Side-chain swaps in a nanobody against a SnoaL-like protein

The target is a SnoaL-like domain-containing protein from Alphaproteobacteria: MLDDVIARYIQSYNARDIDGMLDCVTDDVVFENISNAGGSMRLDGKDMMRQVAELSGNAFSYRRQRLINVVSGAGKAAAEIEFEGKAAVDLPNGIKAGETVKVRGASFFEFRGNLLCRIADYS

The starting binder is a nanobody, numbered sequentially along its chain: QLQLVESGGGLVQAGGSMRLSCAASGSISVDYLGWHRQAPGKQRELVAAIDNLGTKEDDSVKGRFTISRDNTKNTVYLQMNSLKVEDTAVYYCARLFYEGVNPHVYWGQGTQVTVSS

Folding the sequences together gives this model.
């Protein structure tokens, strides 16, 4: 079912399995990070998602997303997500190396067939 | 809005040297910055990066390419020595900025480097 592809995407993220994450998305996927405190980033396509995932992979020595709740219907879903991570380096936003952070966010998904064609992460 | 502008590309003979520059419209003193390249028909790949832990060069360019930055000019550089035909690509400057725990990446428009034999 559609919730299974979301679970596989999150499991792949947690395993640092970039190929596994990208197997869950369409070639023309749109990925967005949307911040209430700042701007947004939009990535168009699987290749751009791969590049950003590779570039950002060393920022946290430990990272985990946990699905708290998922509501789905009509080819769309929304999920409540908890992120926990331990910074491996000082980050520009003031998070210090060795610091553990926990944050809540929400993700919106759209499906085409059994694959994600849109992922929008709000925090 | 941050802008990144690459310059310094062009045509060079194999064995030659070239320096690429990436000028940023704002401070880069604490940012992750990298050079990536994309050859025709291939995926874009990391070439070199600099952050608060130091510098990193991909194995294919180690010993030949050096990344550096000048925070007073908000500019990052890629010094390329002993160039090979295989280094022919469009070279992109990239800046990673974290908004909370989420990465945001900004790319320049790219600069062509062509290495002739």
């Amino acid at each position: 079912m559609l919730d299974d592809v979301i679970a596989r995407y999150i499991q792949s993220y947690n395993a640092r399995d970039i190929d596994g994450m990208l197997d869950c998305v369409t070639d023309d996927v749109v990925f967005e990070n949307i911040s209430n405190a700042g701007g947004s980033m939009r990535l168009d396509g699987k290749d751009m998602m791969r590049q950003v995932a590779e570039l950002s992979g060393n920022a946290f020595s430990y990272r985990r997303q946990r699905l708290i709740n998922v509501v789905s219907g009509a080819g769309k879903a929304a999920a409540e997500i908890e992120f926990e991570g331990k910074a491996a380096v000082d980050l520009p936003n003031g998070i210090k190396a060795g610091e553990t952070v926990k944050v809540r966010g929400a993700s919106f998904f759209e499906f085409r067939g059994n694959l994600l064609c849109r992922i929008a992460d709000y925090s | 809005q941050l802008q990144l502008v690459e310059s310094g590309g062009g045509l060079v003979q194999a064995g030659g040297s070239m320096r690429l520059s990436c000028a940023a419209s704002g401070s880069i003193s604490v940012d992750y910055l990298g050079w990536h390249r994309q050859a025709p028909g291939k995926q874009r790949e990391l070439v070199a990066a600099i952050d608060n832990l130091g510098t990193k060069e991909d194995d294919s360019v180690k010993g030949r390419f050096t990344i550096s930055r000048d925070n007073t000019k908000n500019t990052v550089y890629l010094q390329m020595n002993s160039l090979k035909v295989e280094d022919t690509a469009v070279y992109y400057c990239a800046r990673l900025f974290y908004e909370g725990v989420n990465p945001h990446v900004y790319w320049g428009q790219g600069t062509q480097v062509t290495v002739s034999s």

All structures and binding effects here are computed, and none has been measured.

Q: Does the mutant with Tyr32 to Ala in CDR1 and Gly100 to Leu in CDR3 bind more tightly or more loosely than the starting design, our first reference?

A: Neither; it is predicted to bind about as well, though in a different pose. Tyr32 rests against the target's Leu55, whereas Ala32 only grazes its Pro92. Gly100 makes a backbone hydrogen bond to target Asn93, while Leu100 settles among target Tyr9, Ile81, Phe109, Ile119 and Asp121, with backbone bonds to Gln65 and Asp121. These largely hydrophobic contacts may offset what is lost. Neither swap is kept.

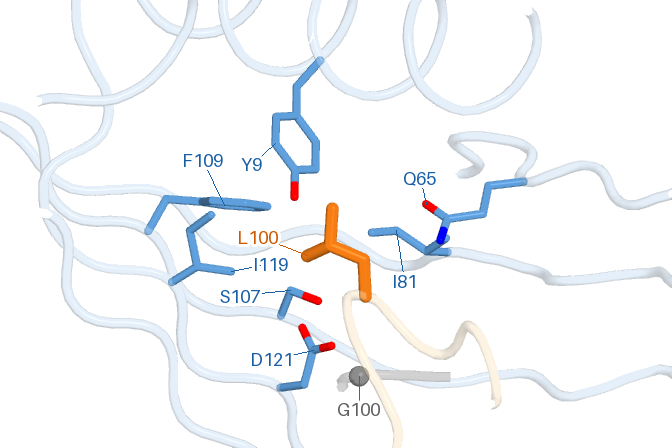
Gly100 to Leu, with the old residue gray, the new one orange, and target residues including Tyr9, Ile81, Phe109 and Asp121 blue. Each close-up shows one of several predicted models, with close polar atoms joined by dashes; some don't hold up in repeat predictions, and the text doesn't count them.

Q: Is the mutant with Ser29 to Arg and Tyr32 to Ile, both in CDR1, worse at binding than the reference?

A: No, it is predicted to be far better. Position 29 has no lasting target contact before or after, and Ile32 meets target Leu55 as the tyrosine does. Elsewhere, binder His36 and Leu46 pick up target Gln51, and binder Asn52 bonds to target Asp90, while binder Tyr98 and Glu99 lose hydrogen bonds to the target's backbone. A smaller residue at 32 may let the framework approach the helix bearing Gln51 and Leu55, but the two swaps are not separated. Both enter the new reference.

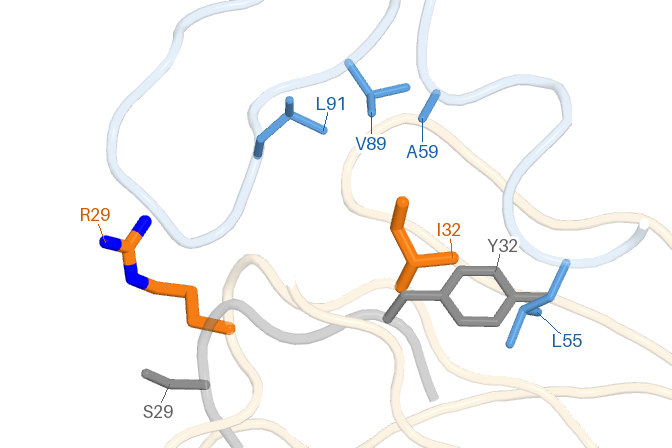
Tyr32 to Ile and Ser29 to Arg, with target Leu55, Ala59, Val89 and Leu91.

Q: What is the net effect of Glu99 to Val in CDR3?

A: A large net loss in predicted binding. Glu99 lies against target Ser35, but Val99 merely brushes target Asn33 and Asp121, and the binder sits differently. A short, branched hydrocarbon probably replaces a long polar side chain poorly at this polar spot. Glu99 stays.

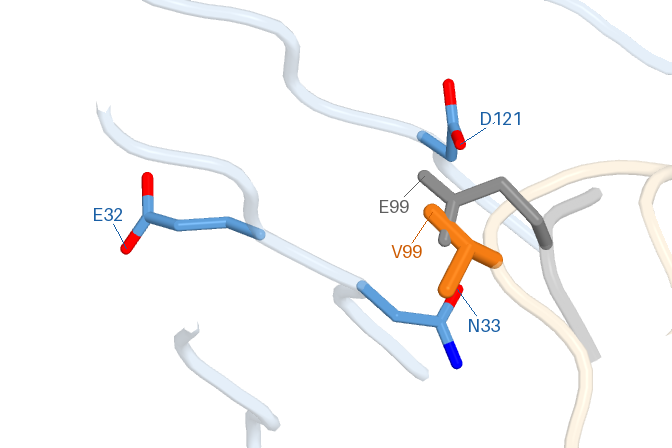
Glu99 to Val, with target Glu32, Asn33 and Asp121.

Q: What's the verdict on Ala49 to Phe in CDR2?

A: Unfavourable, with weaker predicted binding. Alanine hardly reaches target Leu55, and the much larger ring only skims Leu55 and Asn58. Binder Asn52 meanwhile trades its hydrogen bond to target Asp90 for contact with Val89. The bulk seems to disturb its neighbours without finding a pocket, and the swap is dropped.

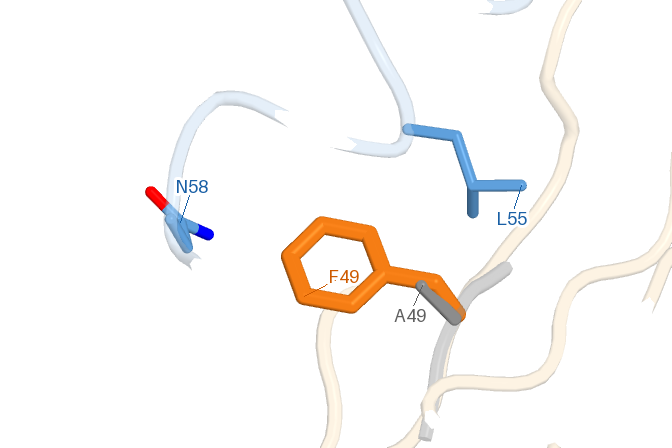
Ala49 to Phe, with target Leu55 and Asn58.

Q: Does the mutant with Asp31 to Leu in CDR1 bind more tightly than the reference?

A: No, it is predicted to bind far less tightly, and it cannot be placed reliably on the target. Asp31 only grazes target Pro92, so its contacts do not explain the loss. It may help shape the loop or favour an exposed position, and it stays.

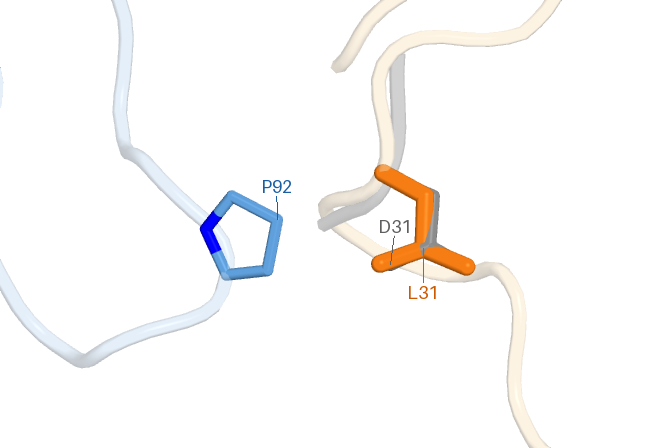
Asp31 to Leu, with target Pro92.

Q: Would you say that Leu33 to Ile in CDR1 makes binding tighter or looser?

A: Neither; predicted binding is about the same. Both isomers sit at the fringe of target Leu55, and binder Tyr98 gains a contact with target Asn93. Moving a branch point seems to matter little in so peripheral a contact. The reference keeps Leu33.

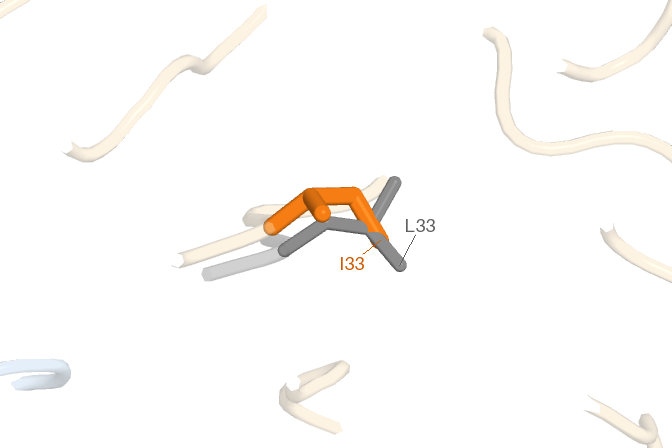
Leu33 to Ile, with no target residue near enough to be drawn.

Q: Is the mutant with Asn102 to Gly and Val105 to Leu, both in CDR3, a worse binder than the reference?

A: Yes, it is predicted to be far worse. Asn102 contacts target Asn33 and hydrogen-bonds to Ser123, while Val105 fits against target Met41 and Val52. In the mutant's altered pose, Gly102 just brushes target Phe83, and Leu105 lies against target Ala59, Leu91 and Pro92, bonding backbone to backbone with Gly57. Losing the amide, enlarging the valine or both could be responsible. Neither swap is kept.

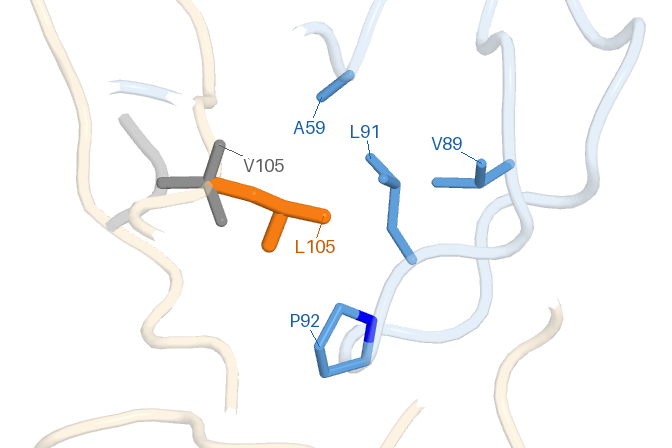
Val105 to Leu, with target Ala59, Val89, Leu91 and Pro92.

Q: What is the net effect of combining Asp31 to Asn in CDR1 with Glu99 to Arg in CDR3?

A: A large predicted loss, with no dependable pose. In the reference, Asp31 lightly touches target Pro92 and Glu99 meets target Ser35. The swaps remove two negative charges and add a positive one, which may upset the loops or their fit, but this pair cannot tell us which matters more. Both are discarded.

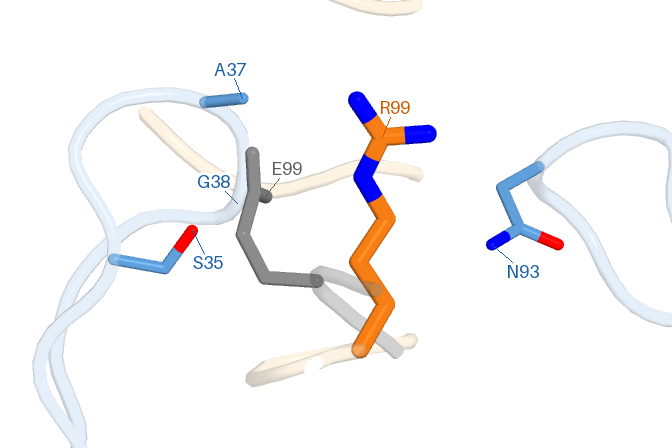
Glu99 to Arg, with target Ser35, Ala37, Gly38 and Asn93.

Q: Does Val101 to Pro in CDR3 make the binder hold more tightly?

A: No, far less tightly in the prediction, which yields no trustworthy placement. The binder's Val101 nestles in a hydrophobic cluster formed by the target's Phe60, Phe83, Val101 and Val103. Proline is also nonpolar, but it restricts the backbone and removes an amide hydrogen, which probably keeps the loop from fitting that cluster. The valine stays.

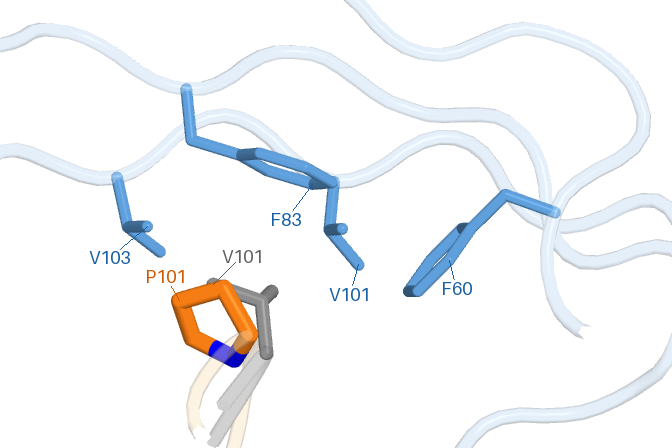
Binder Val101 to Pro, with the target's Phe60, Phe83, Val101 and Val103.

Q: What's the verdict on Phe97 to Arg in CDR3?

A: Favourable: predicted binding improves greatly. Both side chains lie against target Pro92. Binder Asn52 shifts from its bond with target Asp90 to contact with Val89, and binder Arg44 and Glu99 lose their packing against target Gln51 and Ser35, respectively. These changes do not explain so large a gain. Perhaps arginine's hydrocarbon stem preserves the proline contact while its charged tip suits water better than a ring does. This mutant becomes the reference.

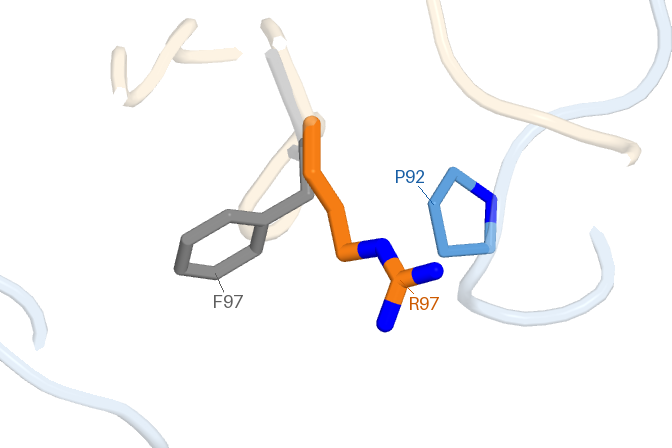
Phe97 to Arg, with target Pro92.

Q: Can you tell me whether Glu99 to Arg, made alone in this reference, tightens or loosens binding?

A: It is predicted to loosen it greatly. Glu99 now only skims target Gly38. Arg99 bonds to that residue's backbone and lies against target Asn33, but the whole binder adopts another pose. Extra contacts at one residue apparently cannot make up for the wider rearrangement, and Glu99 remains.

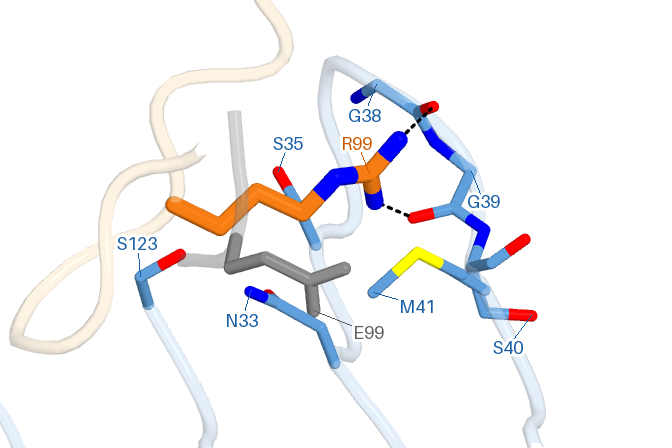
Glu99 to Arg, with target residues including Asn33, Ser35 and Gly38.

Q: Is the mutant with Leu33 to Ile in CDR1 and Leu53 to Asp in CDR2 worse than the reference?

A: Yes, its computed binding is far worse. Position 33 still grazes target Leu55, and position 53 still meets target Val89, now with a carboxylate. Binder Asn52 loses Val89, and binder Arg44 replaces His36 against target Gln51. Since Leu33 to Ile alone is neutral in an earlier reference, the likelier cause is the charge placed against a hydrophobic valine. Neither swap is kept.

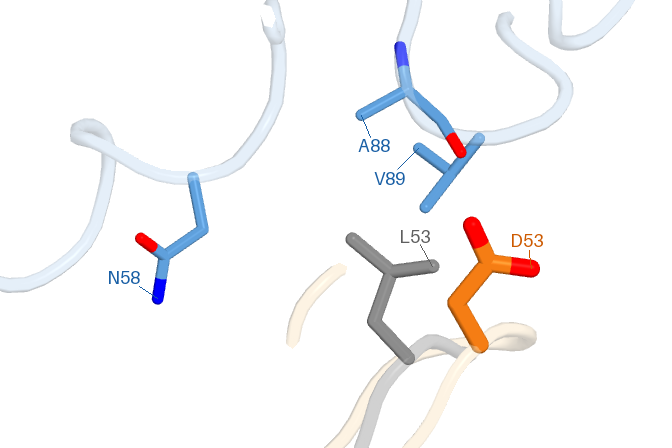
Leu53 to Asp, with target Asn58, Ala88 and Val89.

Q: What is the net effect of Gly100 to Gln in CDR3?

A: A large net loss in predicted binding. Gly100 bonds through its backbone to target Asn93, whereas the mutant finds no convincing position. The earlier mutant containing Leu100 holds its own, but only in another pose and with a second swap. The present pose may therefore need glycine's small size or backbone freedom, and Gly100 stays.

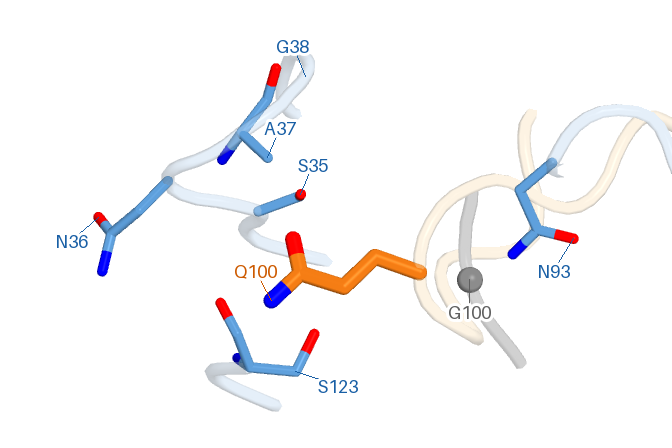
Gly100 to Gln, with target residues including Ser35, Gly38, Asn93 and Ser123.

Q: What's the verdict on Asn52 to Val in CDR2?

A: Unfavourable, with much weaker predicted binding. Asn52 leans on target Val89, so a hydrophobic replacement might look suitable, yet Val52 holds no consistent contact and the pose changes. The amide may support the shape of CDR2 in a way that branched valine cannot. Asn52 is retained.

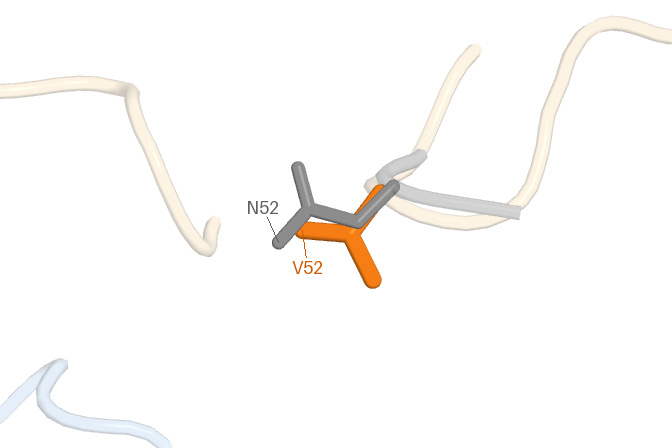
Asn52 to Val, with no target residue close enough to be shown.

Q: Does the mutant with Val30 to Trp in CDR1 and Ala94 to Tyr in CDR3 bind more tightly?

A: No, it is predicted to bind far less tightly. Val30 covers target Asp90, Leu91 and Pro92, while tryptophan misses Leu91. Tyr94 presses on target Leu55, which alanine scarcely reaches, but binder Ile32 loses Leu55, and binder His36 and Leu46 lose their hold on target Gln51. Added bulk plausibly props the binder away from the helix, though neither swap is tested alone. Both are dropped.

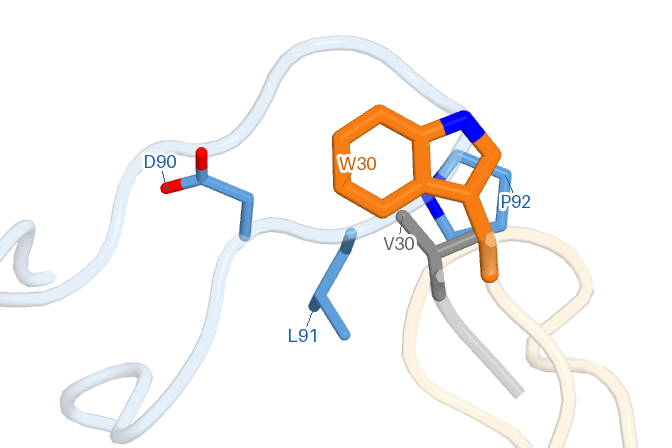
Val30 to Trp, with target Asp90, Leu91 and Pro92.

Q: Would you expect tighter or looser binding from Val30 to Leu in CDR1 together with Tyr98 to Met in CDR3?

A: Looser, according to the prediction. Leu30 keeps target Asp90 and Pro92 but loses Leu91. In this reference, Tyr98 again bonds to the backbone of target Ser56, and it lies against Ala59, Phe60 and Leu91. Methionine, lacking both ring and hydroxyl, gives up Phe60 and the bond. Binder Leu46, Asn52 and Val105 also lose target Glu54, Val89 and Met41, respectively. Either swap could contribute, and neither is kept.

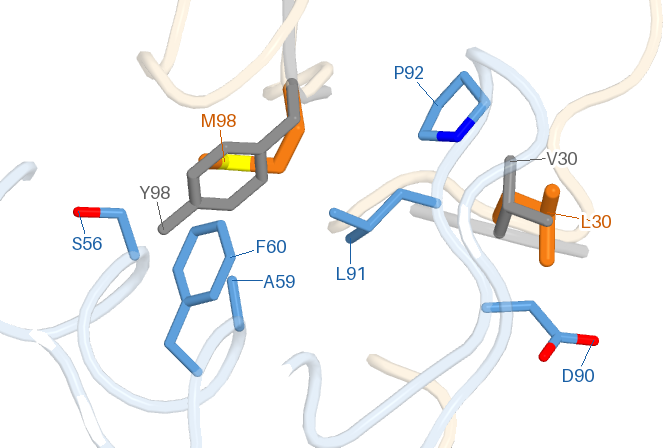
Tyr98 to Met and Val30 to Leu, with target Ser56, Ala59, Phe60, Asp90, Leu91 and Pro92.

Q: Is the mutant with Val105 to Met in CDR3 worse at binding than the reference?

A: Yes, far worse by prediction. Valine fits against target Met41 and Val52. Methionine keeps Val52 but leaves Met41 for target Gln51 and Leu55. A compact side chain seems best for bridging strand and helix here, which also fits the earlier mutant containing Leu105. Val105 stays.

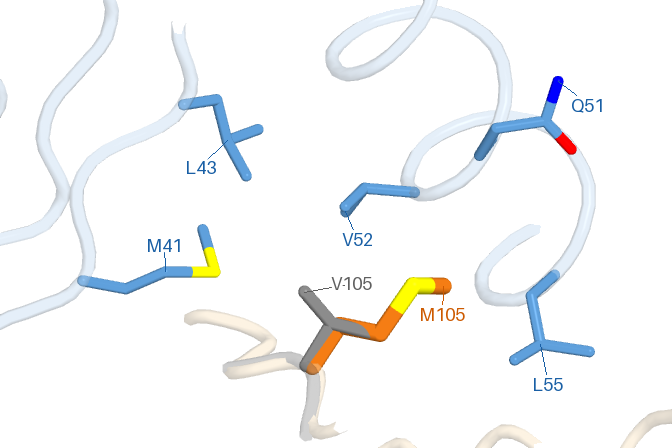
Val105 to Met, with target Met41, Leu43, Gln51, Val52 and Leu55.

Q: What is the net effect of Lys56 to Arg in CDR2?

A: A net gain in predicted binding. Lysine hydrogen-bonds to the backbone of target Glu54, and arginine reaches the backbones of both Glu54 and Leu55. The charge is unchanged, so the benefit probably comes from the broad guanidinium group spanning neighbouring carbonyls near the end of the helix. This mutant becomes the reference.

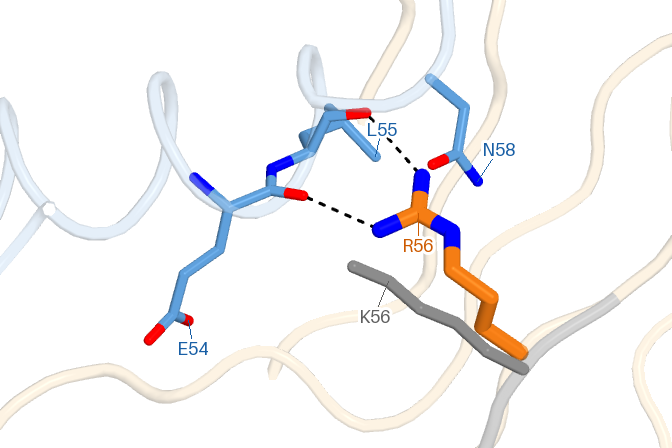
Lys56 to Arg, with target Glu54, Leu55 and Asn58.

Q: What's the verdict on Glu99 to Arg with the binder's Arg56 in place?

A: Unfavourable, with far weaker predicted binding. Glu99 lightly touches target Ser35, Gly38 and Asn93, while Arg99 only brushes target Asn33 and Ser123 in a changed pose. Such faint contacts do not account for the result. Because valine and arginine both alter the pose, glutamate may help set the shape or charge balance of CDR3. The swap is not kept.

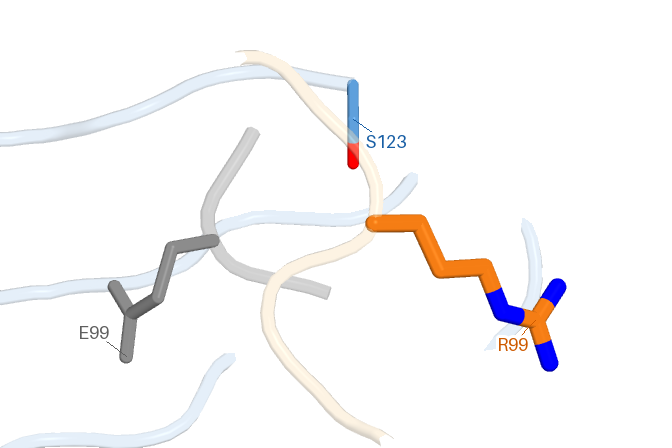
Glu99 to Arg, with target Ser123.

The best design of the series carries Ser29 to Arg, Tyr32 to Ile, Phe97 to Arg and Lys56 to Arg. It is predicted to bind far better than the start, with a confidently modelled interface.

Its sequence is: QLQLVESGGGLVQAGGSMRLSCAASGSIRVDILGWHRQAPGKQRELVAAIDNLGTREDDSVKGRFTISRDNTKNTVYLQMNSLKVEDTAVYYCARLRYEGVNPHVYWGQGTQVTVSS

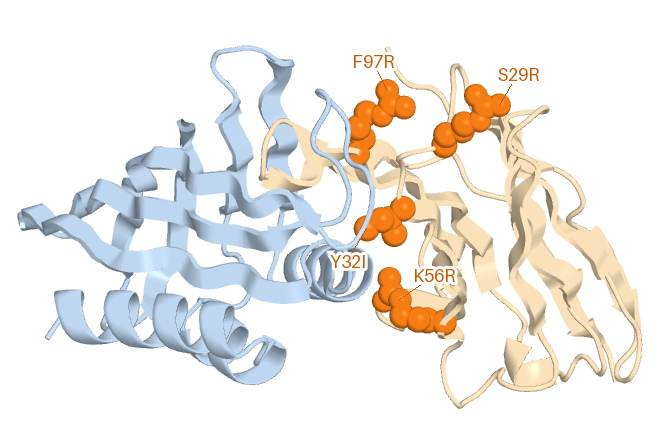
The whole final complex, with the target pale blue, the binder pale orange, and side chains that differ from the start as orange spheres.

For this target, the predictions favour a closely fitted CDR3. Binder Val101 sits against target Phe60, Phe83 and Val103, aromatic Tyr98 covers target Ala59, Phe60 and Leu91, and compact Val105 bridges target Met41 and Val52. Binder Asn102 and the backbone of Pro103 supply hydrogen bonds to target Ser123 and Asn33, respectively.

Along the target's helix, they favour medium-sized aliphatic residues, binder Ile32 and Leu96, against target Leu55 and Ser56. Framework His36, Arg44, Leu46 and Trp107 gather around target Gln51, and arginine at binder position 56 bonds to the helix backbone. The target loop from Val89 to Pro92 is best met by nonpolar binder Val30 and Leu53, with asparagine at 52 and arginine in preference to phenylalanine at 97.

The predictions argue against extra bulk at binder positions 49 and 105, the paired large aromatics at 30 and 94, a negative charge at 53, glutamine at 100 and proline at 101. They also favour keeping binder Asp31 and Glu99, which hardly touch the target, since every mutant that replaces either is predicted to bind far worse.